Substitutions in an antibody Fv against a Leucobacter helix-turn-helix protein

The binder covers a mostly helical surface of this Leucobacter helix-turn-helix protein, along with the loop leaving one helix. Arginines and acidic residues dominate, with leucines and a tyrosine among them. All structures and outcomes here come from computational prediction, and none has been measured in a lab.

Target: MLLVRQEIGDVLRDFRLQKGRTLRQVAGDASVALGYLSEVERGQKEASSEILAAVADALDTPLSVILGEVSERLAIVEGLSLPMPSRVPDTVPVELVSGYGSELVTR

Starting Fv: VH: EVKLVESGGGLVKPGGSLKLSCAASGFSFNEYRMSWVRQTPEKRLEWVVSIGVAGDTYYLDSVKGRFTVSRDNARNILYLQMTSLRSEDTAMYFCARDGYDEDIDLDAMDVWGAGTSVTVSS VL: DVLMTQTPLSLPVSLGDQASISCRSSQTLLRSNGDNDLDWFLQKPGQSPKLLIYKASNRFSGVPDRFSGSGSGTDFTLKISRVEAEDLGVYYCFQSLQYPRTFGGGTKLEIK

Here is the predicted structure of the unmutated complex.
């Protein structure tokens, strides 16, 4: 069973690495202890809403974008979505829309 | 040099109490998650408890309510207060640091003490 | 709880042989970022455990290159290409993905 904090941590780390930032740089910019941010990225601790916002700011990334990516990864784990590449297409595959649309309307 | 030294083990009767200590040196203790791991006489390793940088704690279910982990960041000491001890708690207790290093992607218990022995016997 | 099953329980070898130790987990240890939260420890006689391999395949500092880790998901392997006397002891796999963190039962590497 995966915990939400593990996905949040993985997403934060992925965005940090994509931007070429060190853990020390982001922790400094977010005004959090290095060890604290390390634990958050490793999924060992849940960060508060305020800390998540500060880290998102330090990553120059809207918190909504971060949480959207978390939501997408959780959906894959929950079996609600196809595993996606690095970018989601503008359209949902027809078989997913057909299946979900038909079932959701009747159920 | 990074070093962990446990103490406080001993022989105790069932229902008794002991307090273990782990003295840390050579690193910024307050920036690391710390763990207690025990080894039974059958040589099985069992994670017991971790305490995070912010003092958040995570326990093995069988010790929850009986064991209390704490840390003194000013003195660089990790503690394990054990109460209501049972024969199944007989083990060598190790103190371990949960190491991290982003340059080598380290995330593991990289430093262990030599352990302190706890025997719970009638 | 994640059950970690090691095989064999005892592995007798001659010095210079290759040794291979298996670890299987009851649940996947693969994170969404591609890391496997599986570590290997060696406990030599009379010593505390020491880290050998982390994240399935990364050798820890000072570990000889005759040690290699592989695998992903639920099936992992530790190989020793040429066993030396200093390699004798008990090998443990360990998962840190979920609480409680859990160890395998151990594999004793010993001389025939």
């Amino acid at each position: 069973m995966l915990l939400v904090r593990q996905e949040i941590g993985d997403v934060l780390r992925d965005f940090r690495l994509q931007k070429g930032r060190t853990l020390r740089q982001v922790a400094g910019d977010a005004s959090v202890a290095l060890g604290y941010l390390s634990e958050v990225e490793r999924g060992q601790k849940e960060a508060s809403s305020e800390i998540l916002a500060a880290v998102a700011d330090a990553l120059d990334t809207p918190l909504s974008v971060i949480l959207g990516e978390v939501s997408e990864r959780l959906a894959i784990v929950e079996g609600l979505s196809l595993p996606m590449p690095s970018r989601v297409p503008d359209t949902v595959p027809v078989e997913l829309v057909s299946g979900y649309g038909s079932e959701l309307v009747t159920r | 040099e990074v070093k962990l030294v446990e103490s406080g083990g001993g022989l105790v009767k069932p229902g008794g109490s002991l307090k273990l200590s782990c003295a840390a040196s050579g690193f910024s203790f307050n920036e690391y998650r710390m763990s207690w791991v025990r080894q039974t006489p059958e040589k099985r390793l069992e994670w017991v408890v971790s305490i995070g940088v912010a003092g958040d704690t995570y326990y093995l279910d069988s010790v929850k309510g009986r064991f209390t982990v704490s840390r003194d960041n000013a003195r660089n000491i990790l503690y394990l207060q054990m109460t209501s001890l049972r024969s199944e708690d007989t083990a060598m207790y190790f103190c371990a640091r949960d190491g991290y290093d982003e340059d080598i992607d380290l995330d593991a218990m990289d430093v262990w003490g030599a352990g302190t022995s706890v025997t719970v016997s009638s | 709880d994640v059950l970690m099953t090691q095989t064999p329980l005892s592995l007798p070898v001659s010095l210079g042989d290759q040794a291979s130790i298996s670890c299987r987990s009851s649940q996947t240890l693969l994170r969404s970022n591609g890391d496997n939260d599986l570590d290997w420890f060696l406990q030599k006689p009379g010593q505390s455990p020491k880290l050998l391999i982390y994240k399935a395949s990364n050798r820890f500092s000072g570990v000889p290159d005759r040690f290699s880790g592989s695998g992903s998901g639920t099936d992992f392997t530790l190989k020793i290409s040429r066993v030396e006397a200093e390699d004798l002891g008990v090998y443990y796999c360990f998962q840190s993905l979920q609480y409680p963190r859990t160890f395998g039962g151990g594999t004793k590497l010993e001389i025939k």

H: and L: mark the binder's heavy and light chains, each numbered sequentially, and residues without a prefix are the target's. Each mutant is built on and compared with the parent, the best design so far.

Start with H:V53I/H:D107E. H:Val53, in CDR-H2, rests on Gly35 and Glu39 and hydrogen bonds to Glu39 through its backbone, while H:Asp107, in CDR-H3, forms a salt bridge with Arg42. This variant is predicted to bind much less strongly, and no reliable pose emerges. Both substitutions keep the chemistry but add a carbon, so space may be tight at either site.

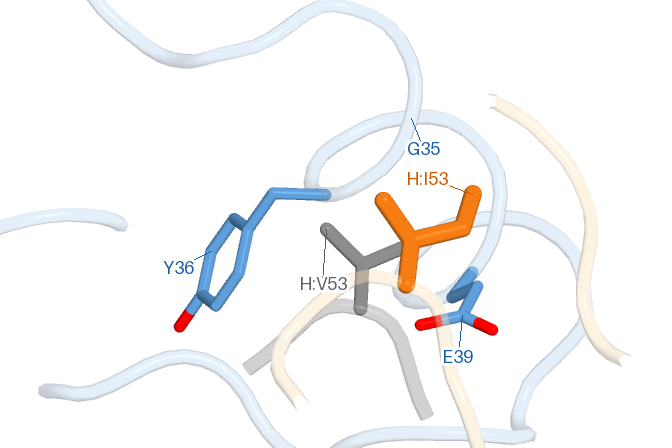
H:V53I near Gly35, Tyr36 and Glu39, with the old side chain gray, the new one orange and target residues blue. Dashes in these pictures mark polar contacts in a single prediction; the description keeps to bonds found in a majority of the models.

In H:R33Y/H:E102W/L:R31H/L:R101T, the outgoing residues are all charged. H:Arg33 pairs with Glu39 and touches Gln44, H:Glu102 pairs with Arg16 and lies on Thr22 and Leu23, L:Arg31 holds Asp10 and the Arg42 backbone, and L:Arg101 hydrogen bonds to Gln44. Predicted engagement is greatly reduced, with no settled pose. Giving up so much charge pairing at once is a plausible cause.

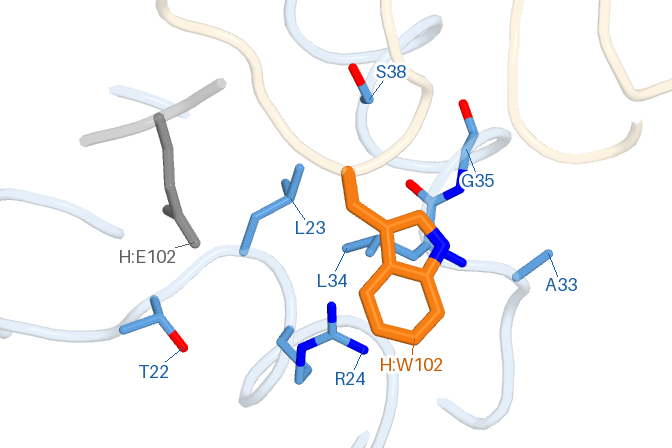
H:E102W laid onto the parent's pose, near Thr22, Leu23, Arg24 and Leu34.

H:E31W/L:D35G changes H:Glu31, which grazes Leu34 and Gly35, and L:Asp35, which has no steady contact. Were the binder to take these on, the expected result would be a large loss of binding. The model cannot place the mutant reliably, and such faint original contacts do not explain why.

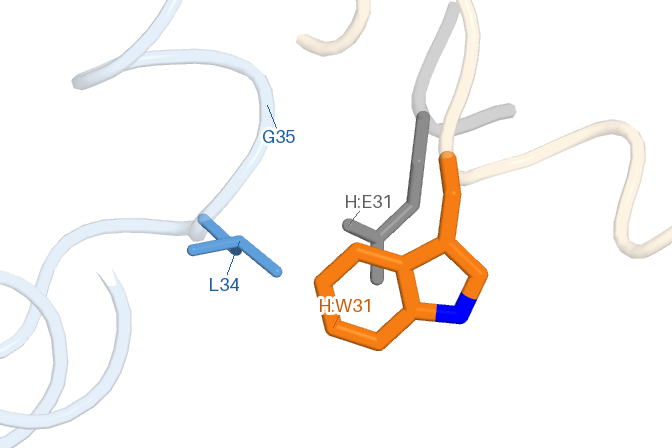
H:E31W beside Leu34 and Gly35.

H:D56T/H:Y100R replaces H:Asp56, which pairs with Lys45 but sits near the like-charged Glu39, and H:Tyr100, whose ring lies across Gly35, Ser38 and Arg42. This mutant is predicted to bind less strongly, and its pose is uncertain. It removes an acid beside a lysine and puts a positive charge near Arg42, either of which could hurt.

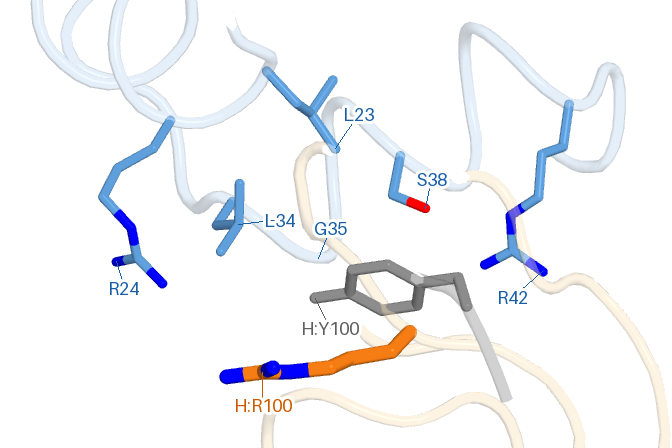
H:Y100R laid onto the parent's pose, near Leu23, Leu34, Gly35, Ser38 and Arg42.

H:E102D/H:I104T works within CDR-H3, where H:Glu102 reaches Arg16, Thr22 and the Leu23 backbone and H:Ile104 has no lasting contact. Modelled engagement improves, and this becomes the parent. H:Asp102 keeps the salt bridge and the hydrogen bond to Leu23, H:Thr104 stays clear of the target, and L:Arg31 now touches Gln6. A shorter acid may hold the same partners with less flexibility, though losing an idle hydrophobic side chain could also help.

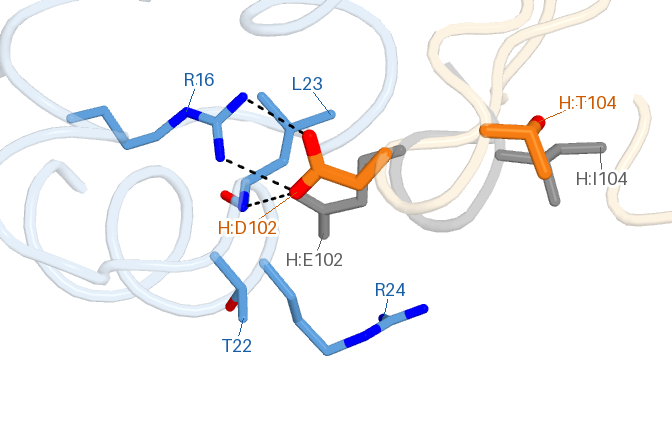
H:E102D/H:I104T with Arg16, Thr22, Leu23 and Arg24.

In L:N33G/L:R101W, the old L:Asn33 hydrogen bonds to Asp10 and the old L:Arg101 to Gln44. With this pair the binder would be expected to bind better, so both carry forward. L:Gly33 only brushes Asp10, Asp14 and Arg73, and L:Trp101 hardly reaches Gln44. However, H:Asp102 gains Thr22 and the Arg24 backbone, and L:Arg31 gains the Gln6 backbone. The benefit may be indirect, from the Fv seating a little differently.

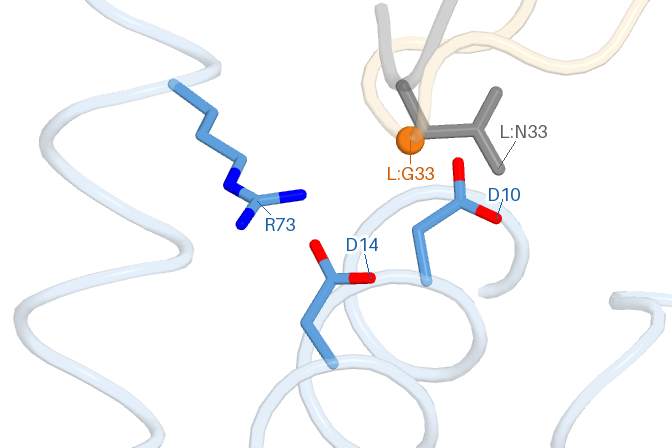
L:N33G near Asp10, Asp14 and Arg73.

H:E31T/L:R31G swaps the lightly engaged H:Glu31 and also L:Arg31, which links Asp10 to the backbones of Gln6 and Arg42. The variant is predicted to bind far less strongly and has no dependable pose. Glycine cannot span those partners, which makes L:R31G the likelier cause, although H:E31T is not cleared.

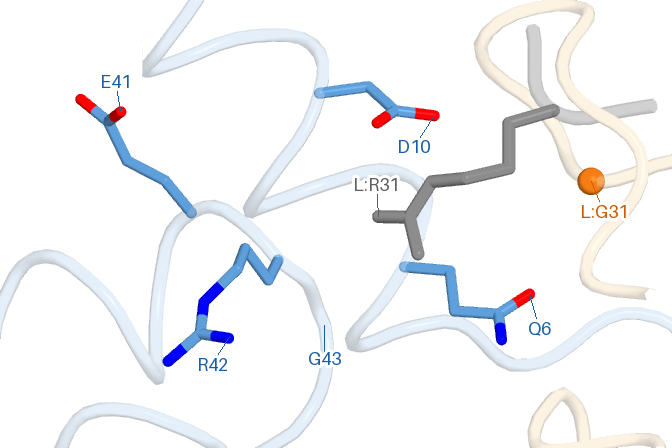
L:R31G with Gln6, Asp10, Glu41, Arg42 and Gly43.

H:R33F/H:G99I/H:D102E/L:R31K alters H:Arg33 on Glu39 and Gln44, H:Gly99 at the edge of Arg42, H:Asp102 on Arg16 and Thr22 through Arg24, and L:Arg31 on Asp10, Gln6 and Arg42. Computed engagement falls steeply. H:Phe33 packs without hydrogen bonding to Gln44, H:Ile99 adds little, H:Glu102 misses the Arg24 backbone, and H:Tyr100 leaves Leu34 and Gly35 while gaining Arg13. L:Lys31 keeps the salt bridge but drops the backbone hydrogen bonds, which suggests that arginine's branched tip offers more than charge.

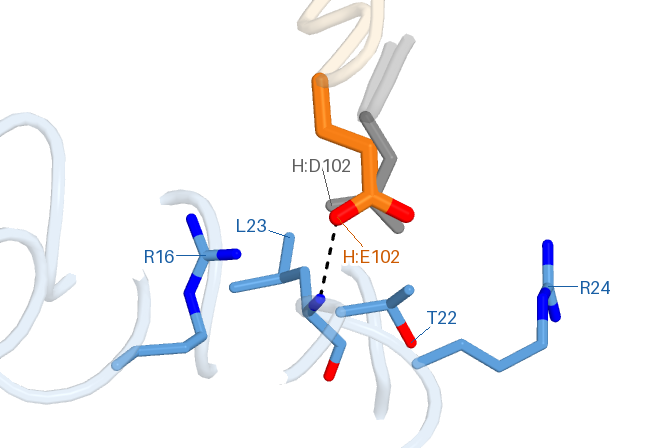
H:D102E with Arg16, Thr22, Leu23 and Arg24.

H:D98G/H:D107E/L:R31Y/L:G33T changes H:Asp98 and H:Asp107, both paired with Arg42, along with L:Arg31 on Asp10 and L:Gly33, which skims the same area. Adopting these would be expected to cost a great deal of binding, and the pose is unresolved. H:D107E and the loss of L:Arg31 have both appeared in earlier setbacks, so either is suspect.

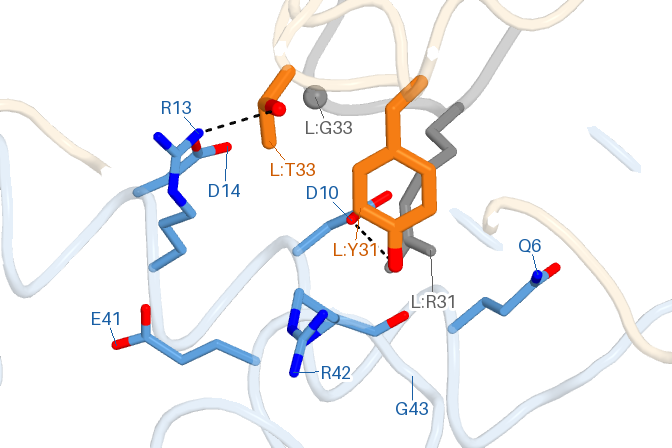
L:R31Y/L:G33T near Gln6, Asp10, Arg13, Asp14 and Arg42.

H:Y100F/H:D105N involves H:Tyr100, which now covers Leu23, Leu34, Gly35, Ser38 and Arg42, and H:Asp105, which pairs with Arg13. This variant is predicted to bind more strongly, and it takes over as parent. H:Phe100 keeps everything but Arg42, and H:Asn105 hydrogen bonds to Arg13. H:Val53 picks up Tyr36, while H:Asp102 lets go of Thr22 and Arg24. A ring without a hydroxyl may suit the leucines better, but the two substitutions cannot be separated.

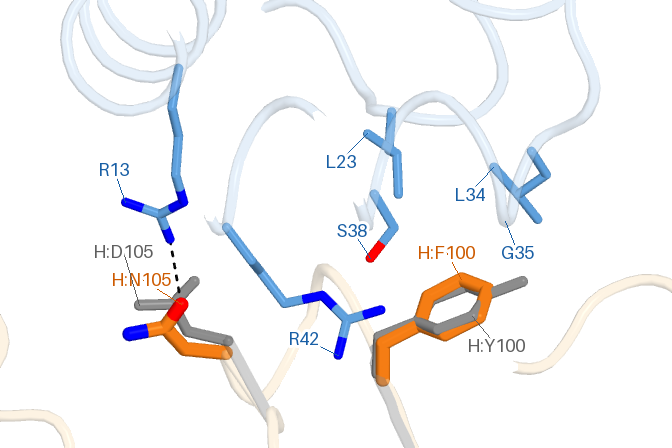
H:Y100F/H:D105N with Arg13, Leu23, Leu34, Gly35, Ser38 and Arg42.

H:R33M/H:D107Q neutralizes H:Arg33, which lies on Glu39 and hydrogen bonds to Gln44, and H:Asp107, which pairs with Arg42. Predicted engagement is comparable, so the parent stays. Both new side chains keep the packing without those polar bonds, and H:Asp102 trades Arg16 for Thr22 and backbone bonds to Leu23 and Arg24. Neither charge seems essential here.

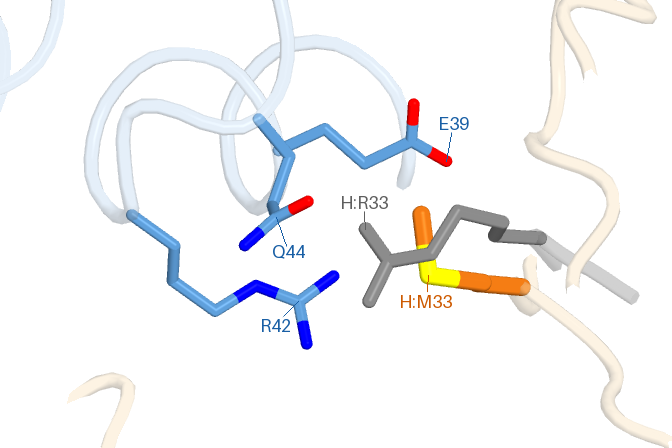
H:R33M near Glu39, Arg42 and Gln44.

H:A54E/H:D107Q changes H:Ala54, which rests on Tyr36, together with the same Arg42 partner. Were the binder to take this on, predicted binding would be about unchanged, and the parent is retained. H:Glu54 keeps Tyr36 and reaches Lys45, while H:Gln107 only packs against Arg42. One salt bridge may simply offset the other.

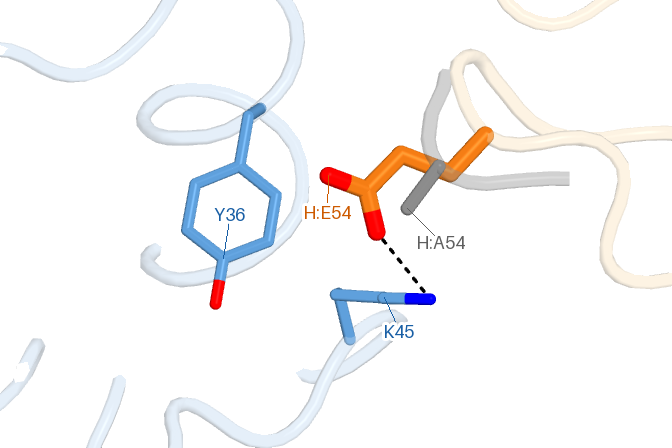
H:A54E with Tyr36 and Lys45.

H:A54E/H:G55S combines that change over Tyr36 with one at H:Gly55, which has no steady contact. It is expected to bind about as strongly as the parent, which remains in place. H:Glu54 again pairs with Lys45, H:Ser55 finds no partner, and H:Val53 loses Tyr36. The extra salt bridge may be worth little when H:Asp56 is already beside that lysine.

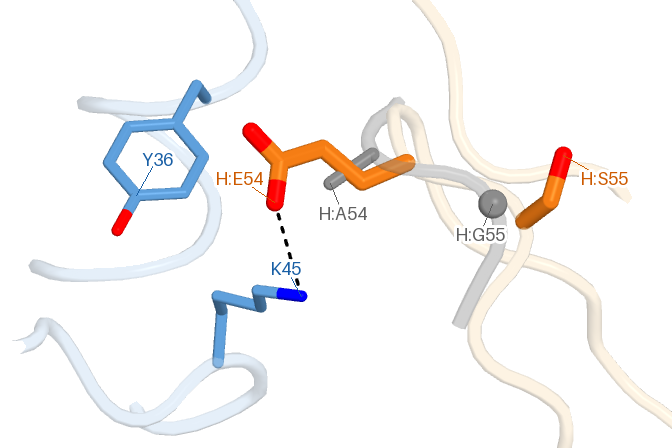
H:A54E/H:G55S near Tyr36 and Lys45.

H:A54L/H:D56R replaces H:Ala54 on Tyr36 and H:Asp56, which touches Lys45 close to Glu39. Modelled engagement is sharply reduced. H:Leu54 still meets Tyr36, but H:Arg56 sits next to the positive Lys45, H:Val53 loses Tyr36, and H:Glu31 loses a hydrogen bond to the Gly35 backbone. Charge repulsion is a likely contributor.

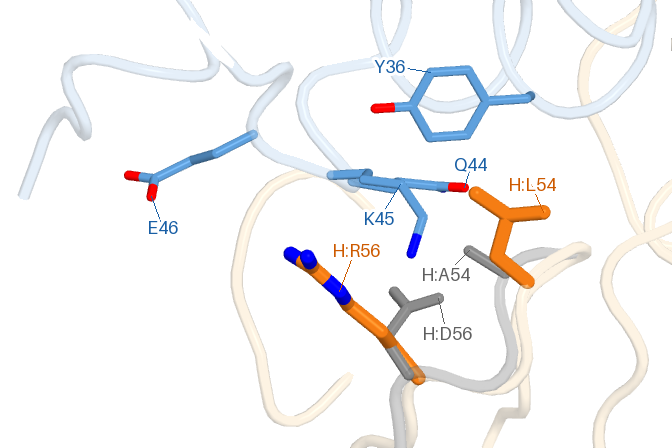
H:A54L/H:D56R with Tyr36, Gln44, Lys45 and Glu46.

H:R33M/H:A54E/H:D98L/H:D107Q changes H:Arg33 on Glu39 and Gln44, H:Ala54 on Tyr36, and the Arg42 partners H:Asp98 and H:Asp107. Taking on all four would be expected to improve binding, and they are kept. H:Met33 packs on Gln44, H:Glu54 pairs with Lys45, and H:Leu98 has no steady contact. H:Gln107 now hydrogen bonds to Ser38, H:Asp102 regains Thr22 and the Arg24 backbone, and H:Asp56 moves away from Glu39. Only H:D98L is new, but so is the combination. Removing crowded charges together may let CDR-H3 settle against the helix.

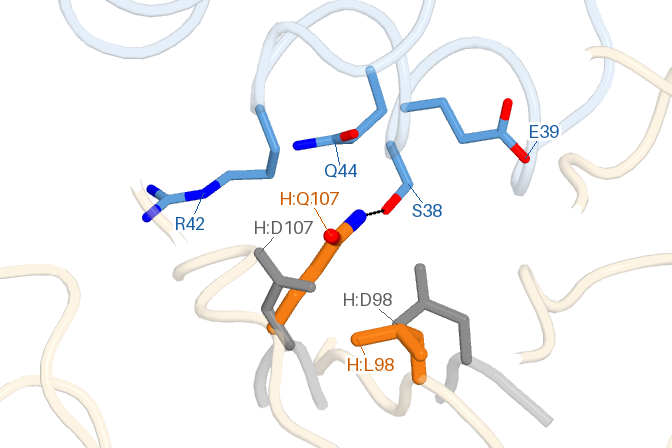
H:D107Q/H:D98L near Ser38, Glu39, Arg42 and Gln44.

That mutant is the best design overall, with a confidently modelled interface and far better predicted binding than the start. It carries H:R33M/H:A54E/H:D98L/H:Y100F/H:E102D/H:I104T/H:D105N/H:D107Q and L:N33G/L:R101W.

Final Fv: VH: EVKLVESGGGLVKPGGSLKLSCAASGFSFNEYMMSWVRQTPEKRLEWVVSIGVEGDTYYLDSVKGRFTVSRDNARNILYLQMTSLRSEDTAMYFCARLGFDDDTNLQAMDVWGAGTSVTVSS VL: DVLMTQTPLSLPVSLGDQASISCRSSQTLLRSGGDNDLDWFLQKPGQSPKLLIYKASNRFSGVPDRFSGSGSGTDFTLKISRVEAEDLGVYYCFQSLQYPWTFGGGTKLEIK

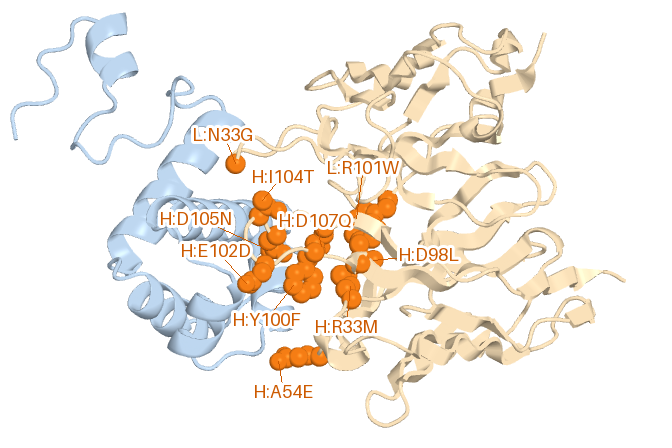
The whole final complex, with the target pale blue, the binder pale orange and side chains that differ from the start as orange spheres.

The predictions favor a CDR-H3 with a nonpolar ring, H:Phe100, against Leu23, Leu34 and Ser38, and a short acid, H:Asp102, at the backbone of Leu23 and Arg24. Neutral amides suit the neighboring helix, where H:Asn105 ends up hydrogen bonding to Ser38 and Glu41, and H:Gln107 to Ser38. Arg42 still has acidic partners, now L:Asp35 and L:Asp37. On the light chain, the predictions also favor L:Arg31 spanning Asp10 and the Arg42 backbone. Around Tyr36 and Lys45 they favor compact H:Val53 and the acids H:Glu54 and H:Asp56, while flexible H:Met33 suffices at Gln44.

The things to avoid are less certain, since every substitution comes with others. Each mutant that replaces L:Arg31, H:Asp56 or H:Glu31 is predicted to bind worse, as is each with an aromatic in place of H:Arg33 or glutamate in place of H:Asp107. The predictions also argue against new positive charge beside Lys45 or Arg42.